# Changes to a minibinder against a Rhodospirillales cupin

The target was a cupin from a Rhodospirillales bacterium.

Target sequence: MIGDFNEIDIEGGWETPEGYPPTVGSKILSGGLDEANRTGRCTLLMRYLPGTDDPRVLSHDFFEEVWVLDGEMDWLDADGGIVQHIPKNSYVCRPPHVPHGPFRSKTGCLILVNFYYADEGE

Starting binder sequence: NELKEYAKIIRRIAEVKKGDLVYSVYAMVSGNKARVFVEVRKKGKGTSLDIEPFFYDVKELEENLEEIKKELLEIAKNFKGAKKYFR

Co-folded model of the target and the binder:
């Protein structure tokens, strides 16, 4: 119900987003984006299974905030070297058009992700 | 940190459409350094695939801006892998 705490099933119900490796799953916790009209917000949970490797470099025309709830990941350079190891409790806010990736997660991770279009010029 | 925010600027410096795809060239400036890259997205979508970044001193970028824009757009329009990675 809206406004109540909900227990989230971490074991199932994952859907792989288009273009992602099959080892990545997501589930929407609340909200939604209207990308065509550049409005809205959503909060989602993403799960990376151990051994996940996503070679893409991505950016968004919306804000992205990420909190690593469990596990870890590595941000890699083009040669596969580690630019940054990203442990549990790491946080980032990426304004529009800030590139991110490639990423790898040797042990897997669970991340909380918030996407939103901001009217305040951020 | 407000002072650091003044040192970092992201600007779209070129854009072209080819079919359902939109190619935009951005420069992300921090101090005297610039990262220049191409975003490729499907029309109406908010997530882009970034194609191989290039790095410049800001002065170098300013002096060669039109040539760099043209070169990057040609690379992007010939990049065949973009369709594989879109949602």
């Amino acid at each position: 119900m809206i406004g109540d705490f909900n227990e989230i099933d971490i074991e199932g119900g994952w859907e792989t987003p288009e273009g992602y490796p099959p080892t990545v799953g997501s589930k929407i916790l609340s909200g939604g984006l209207d990308e065509a009209n550049r409005t809205g917000r959503c909060t989602l949970l993403m799960r990376y299974l151990p051994g996940t490797d996503d070679p893409r470099v991505l950016s968004h025309d919306f804000f992205e905030e990420v909190w690593v709830l469990d596990g870890e990941m590595d941000w890699l350079d083009a040669d596969g070297g580690i630019v940054q190891h990203i442990p549990k409790n790491s946080y980032v806010c990426r304004p529009p058009h800030v590139p991110h990736g490639p990423f790898r997660s040797k042990t897997g991770c669970l991340i909380l992700v918030n996407f939103y279009y901001a009217d305040e010029g951020e | 940190n407000e002072l650091k925010e003044y040192a970092k600027i992201i600007r779209r410096i070129a854009e072209v459409k080819k079919g359902d795809l939109v190619y935009s060239v951005y420069a992300m400036v921090s101090g005297n350094k610039a990262r220049v890259f191409v975003e490729v997205r499907k029309k109406g979508k908010g997530t882009s695939l970034d194609i191989e970044p290039f790095f410049y001193d800001v002065k170098e970028l300013e002096e060669n801006l039109e040539e760099i824009k043209k070169e990057l757009l040609e690379i992007a329009k010939n990049f065949k892998g973009a369709k594989k990675y879109f949602r």

All structures and effects described here are model predictions, untested by experiment.

Trial 1. The binder received R to Y at position 35, E to L at 39, D to F at 50 and Y to F at 85. R35 had grazed target P99, E39 had hydrogen-bonded to target S59 and H97, D50 had contacted target V57, S59 and P99, and Y85 had rested against target R56. The predicted verdict was strongly detrimental. No reliable bound structure emerged. Lost polar contacts may have contributed, but no change could be singled out.

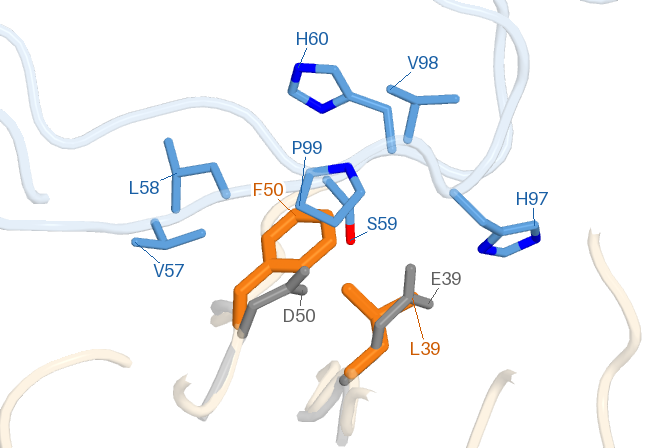
Binder changes D to F at 50 and E to L at 39, overlaid on the earlier pose near target S59, H97 and P99, with old side chains gray, new ones orange and target residues blue. In every panel, a dashed line is a polar contact in that particular model; the text goes by what most predictions agree on, which may be fewer bonds.

Trial 2. The change was S to T at position 48, in binder strand 4, whose backbone paired there with target S59. The modelled verdict: strongly destabilizing for binding. The binder could not be placed with confidence. Threonine usually suits strands, so its extra methyl group may have lacked room.

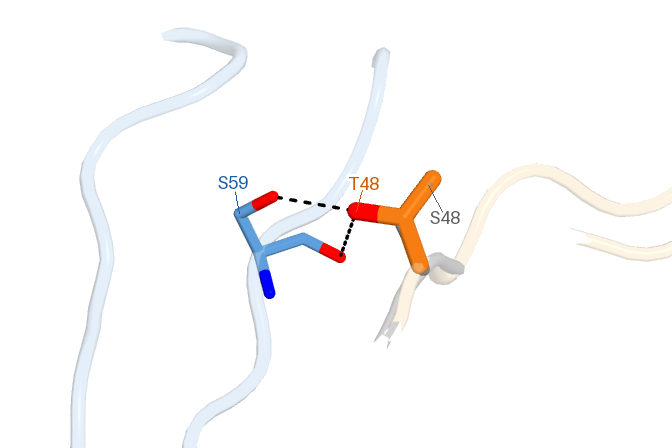
S to T at binder position 48, beside target S59.

Trial 3. G to T at position 46 altered a binder loop whose backbone hydrogen-bonded to target E35 and D61. The variant was predicted to be far less able to bind. It had no dependable pose, perhaps because the loop needed glycine's small size or its unusual backbone angles.

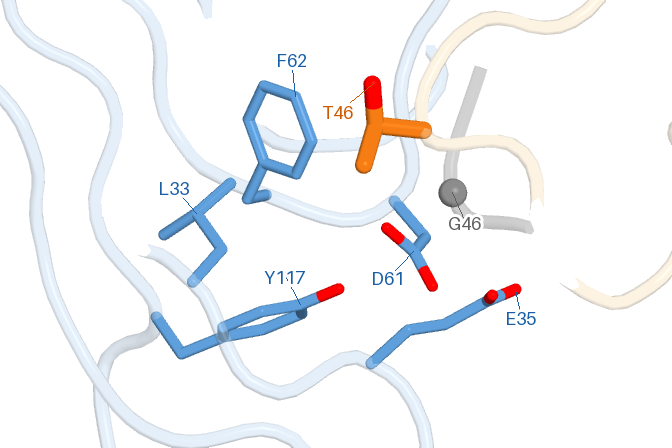
G to T at binder position 46, near target E35, D61 and F62.

Trial 4. E to D at position 39 shortened the acidic side chain in binder strand 3 that reached target S59 and H97. Predicted affinity seemed to stay about where it was. D39 kept the bond to S59 but lost contact with H97, suggesting that this second contact was dispensable. The change was not kept.

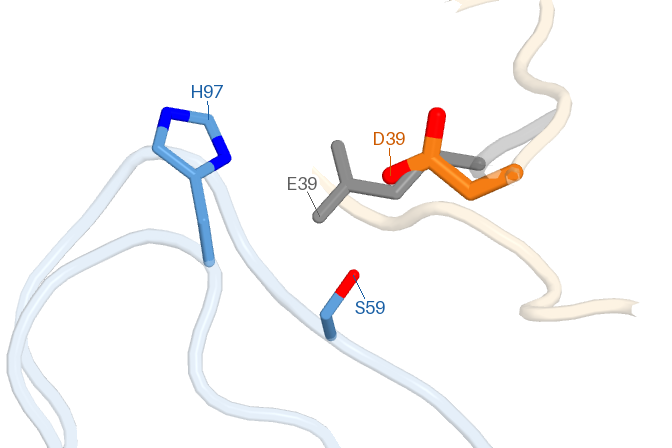
E to D at binder position 39, with target S59 and H97.

Trial 5. E to Q at position 39 was combined with L to M at 49. Binder E39 had bonded to target S59 and H97, while L49, in strand 4, had lain against target R56. The pair was computed to be highly detrimental. No convincing complex formed. Glutamine kept glutamate's shape without its charge, a plausible cause, although methionine could also have contributed.

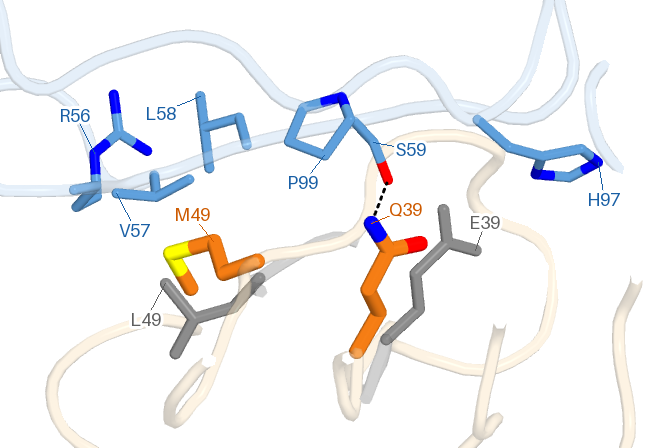
E to Q at binder position 39 and L to M at 49, near target R56, S59 and H97.

Trial 6. The binder's partner for target S59 and H97 was changed alone, E to N at position 39. The prediction was a large destabilization of binding. The model found no trustworthy pose. Because the similarly sized aspartate had been tolerated, negative charge probably mattered more than length here.

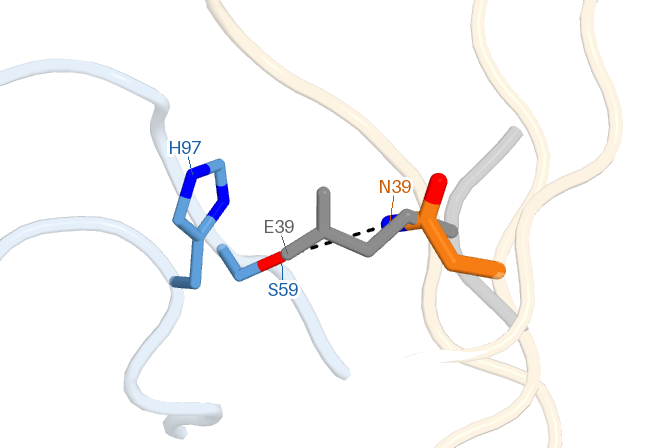
E to N at binder position 39, with target S59 and H97.

Trial 7. The changes were R to L at position 35, E to K at 39, L to K at 49 and Y to H at 85. Binder R35 had brushed target P99, E39 had bonded to target S59 and H97, and L49 and Y85 had both touched target R56. This binder was expected to be much less able to bind. Its placement was uncertain. Reversing the charge at 39 and putting lysine near the target's arginine were both possible causes.

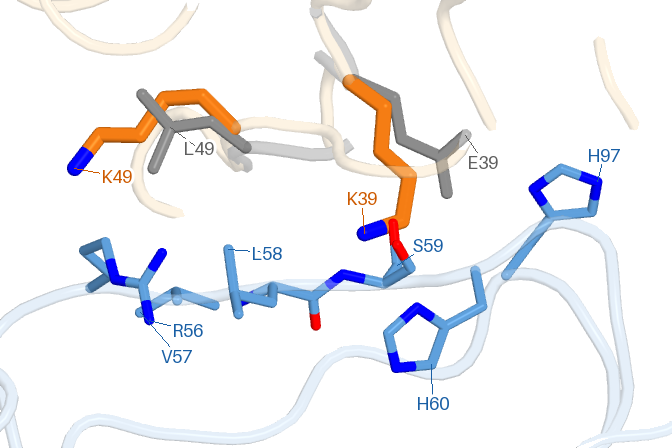
E to K at binder position 39 and L to K at 49, overlaid on the earlier pose near target R56, S59 and H97.

Trial 8. L to E at position 49 replaced the binder leucine lying against target R56. It appeared to leave modelled affinity essentially unchanged. E49 still packed against R56, with no salt bridge evident. Binder I10 gained contact with target V98, while binder D50 lost contact with target P99. Packing apparently served as well with either side chain, and leucine was retained.

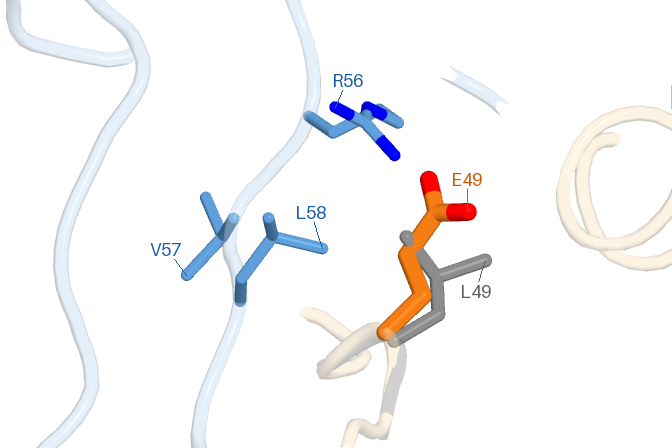
L to E at binder position 49, beside target R56, V57 and L58.

Trial 9. D to V at position 50 altered binder strand 4. The aspartate had paired with the backbone of target V57, packed against V57 and P99, and hydrogen-bonded to S59. The predicted verdict was beneficial. V50 gave up the S59 bond but kept the backbone pairing and packed against target V57, L58, S59 and P99. Valine probably suited both the strand and this largely nonpolar patch. The variant became the best design so far.

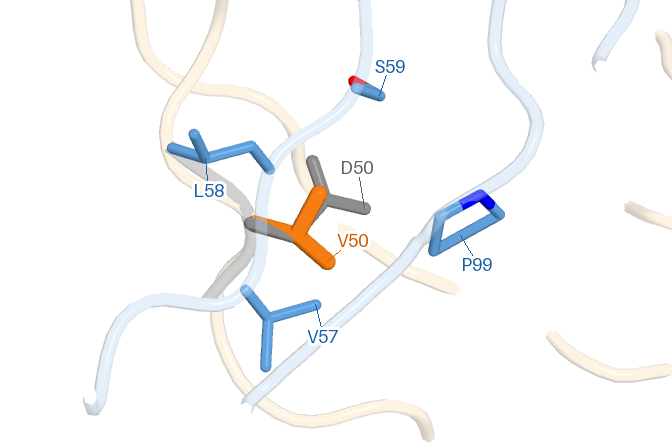
D to V at binder position 50, with target V57, L58, S59 and P99.

Trial 10. The binder received F to M at position 37, E to S at 39, R to L at 41 and S to R at 48. F37 had covered target P99, E39 had bonded to target S59 and H97, R41 had sat near target R38, and S48 had paired with target S59. The computed verdict: severely destabilizing for binding. No credible pose remained. Losing the acid at 39 and enlarging residue 48 both echoed earlier losses, though neither was isolated here.

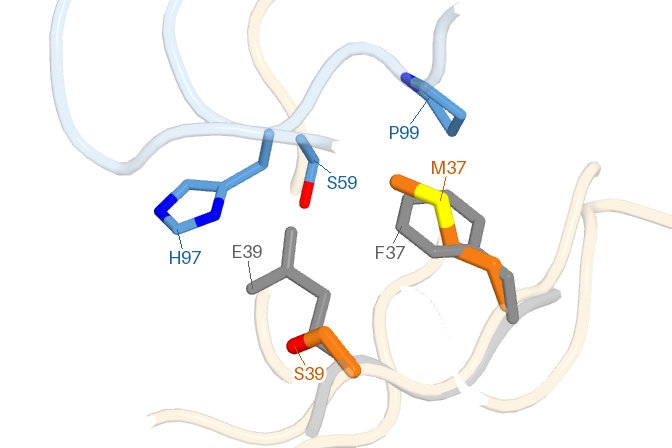
E to S at binder position 39 and F to M at 37, overlaid on the earlier pose near target S59, H97 and P99.

Trial 11. R to N at position 41 removed a positive charge in binder strand 3 that lay close to target R38. The binder was predicted to be about as able to bind as before. N41 made no lasting target contact, and binder G44 lost its backbone bond to target A36. Any relief of repulsion may have been small or offset. The change was not adopted.

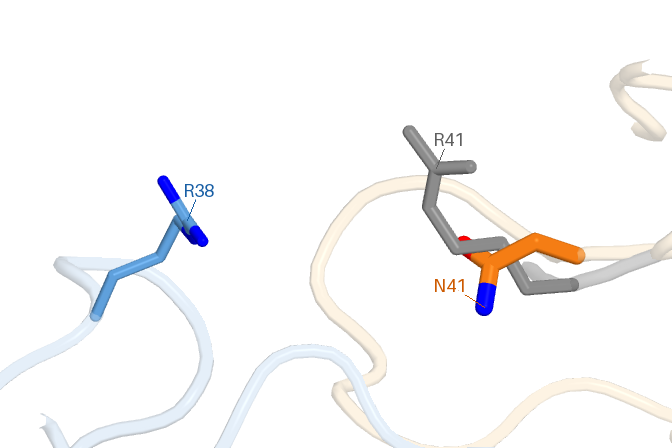
R to N at binder position 41, with target R38.

Trial 12. F to Y at position 37 was combined with K to I at 77. Binder F37, in strand 3, had rested on target P99, whereas K77, in helix 2, had no consistent target contact. Predicted affinity appeared higher. Y37 stayed on P99 and added a hydrogen bond to the backbone of target H97, while I77 made no lasting contact. The new hydroxyl offered a plausible explanation, but the changes were not tested separately. Both entered the best design so far.

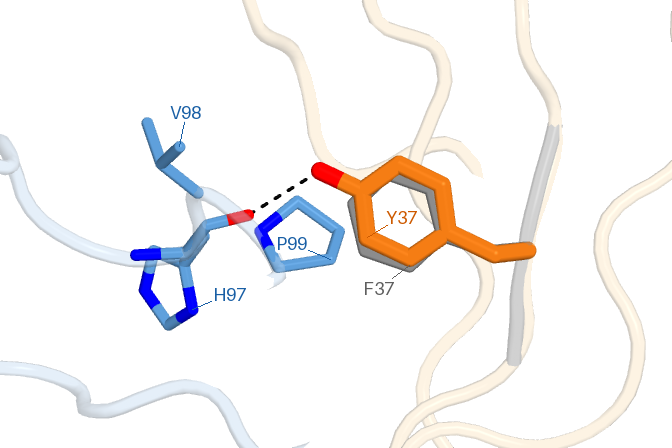
F to Y at binder position 37, with target H97, V98 and P99.

Trial 13. E to M at position 39 accompanied S to A at 48. Binder E39 had bonded to target S59 and H97, and S48 to the S59 backbone. The pair was modelled as very detrimental. A48 preserved the backbone pairing, but M39 merely packed against S59. Hydrogen bonds from binder Y26 to target H97 and from binder G44 to target A36 also disappeared. Methionine probably could not replace the acid's polar interactions, although alanine's share was unresolved.

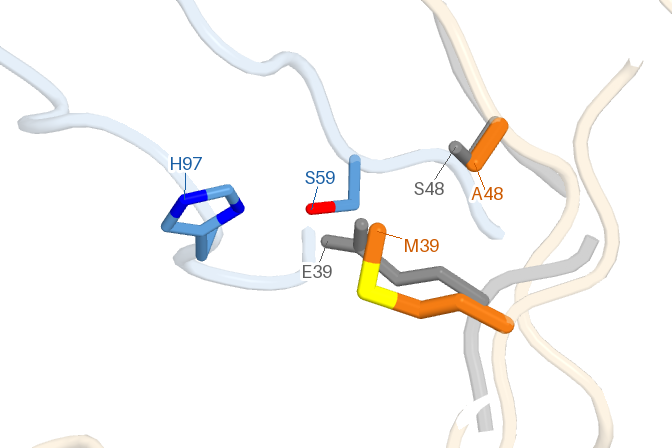
E to M at binder position 39 and S to A at 48, with target S59 and H97.

Trial 14. The changes were R to N at position 41 (strand 3), P to S at 53 (strand 4), G to E at 81 (helix 3) and R to Q at 87 (the C-terminus). None of these binder residues had steadily touched the target in the best design so far. The predicted verdict: stabilizing for binding. Only Q87 reached the target, grazing E18. Binder M28 gained packing on target P99, while binder E39 lost packing on target H97, and V50 on target S59 and P99. These contacts did not explain the gain. Removing proline from a strand and glycine from a helix may have steadied the fold. All four changes were carried forward.

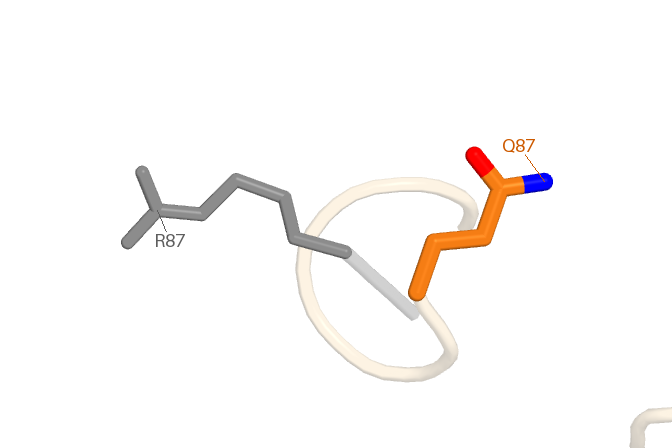
R to Q at binder position 87, with no target residue near enough to be drawn.

Trial 15. E to Q at position 39 was paired with V to Y at 50. Binder E39 had bonded to target S59 and H97, and V50 had touched target V57 and L58. The variant was expected to be far less able to bind. Q39 bonded only to S59. Y50 kept its V57 contacts but traded L58 for target P99, from which binder M28 and R35 lost contact. The missing charge, the bulky ring or both could have been responsible.

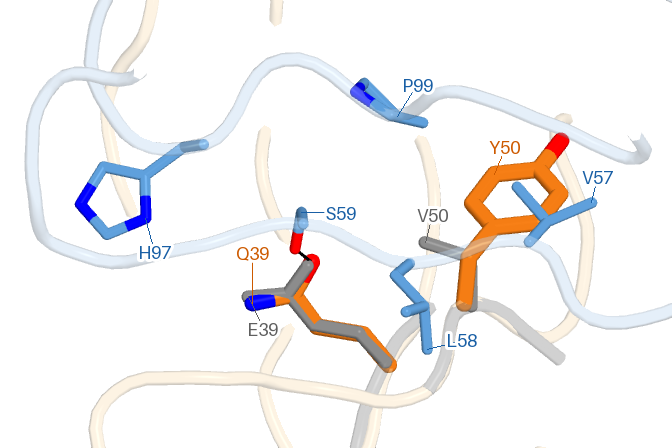
V to Y at binder position 50 and E to Q at 39, near target V57, S59, H97 and P99.

Trial 16. The binder received E to V at position 39, L to E at 49, V to T at 50 and Y to F at 85. E39 had bonded to target S59 and H97, V50 had contacted target V57 and L58, and L49 and Y85 had leaned on target R56. Computed affinity appeared much lower. No well-defined complex was obtained. Glutamate at 49 had been tolerated earlier, so suspicion fell on the other changes, particularly the loss of the acid at 39.

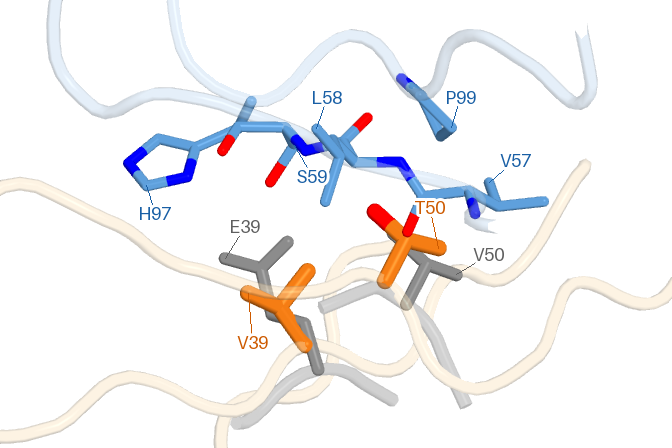
V to T at binder position 50 and E to V at 39, overlaid on the earlier pose near target V57, S59 and H97.

The best design overall came from trial 14 and carried Y37, N41, V50, S53, I77, E81 and Q87. It had a confidently modelled interface and was predicted to bind far better than the starting design.

Final binder sequence: NELKEYAKIIRRIAEVKKGDLVYSVYAMVSGNKARVYVEVNKKGKGTSLVIESFFYDVKELEENLEEIKKELLEIAINFKEAKKYFQ

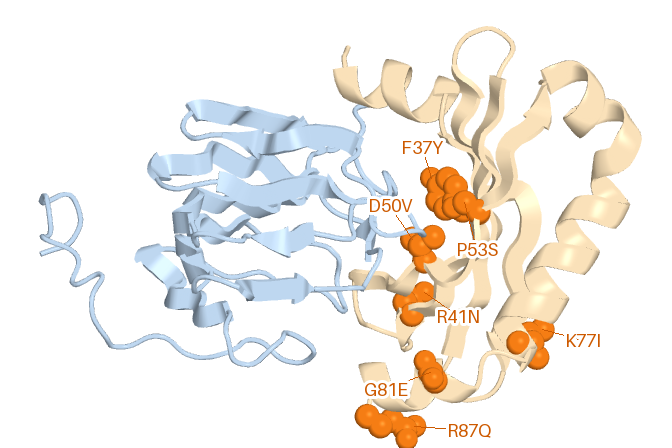
The final complex, with the target pale blue, the binder pale orange and side chains that differ from the start as orange spheres.

Against this target, the predictions favored a binder loop and strand that paired with the target backbone, G46 with D61, S48 with S59 and V50 with V57, while binder T47 bonded to target H60. They favored glycine at 46, serine at 48 and a compact nonpolar valine at 50. They also favored an acid at 39 facing target S59, since every variant without one fared much worse. Tyrosine at 37, though never tested alone, covered target P99 and joined binder Y26 in bonding to target H97. Binder position 49 accepted leucine or glutamate against target R56. The changes to avoid, on these predictions, were a neutral or positive residue at 39 and threonine at 46 or 48, with aromatic rings at 50 also suspect but tried only in combination.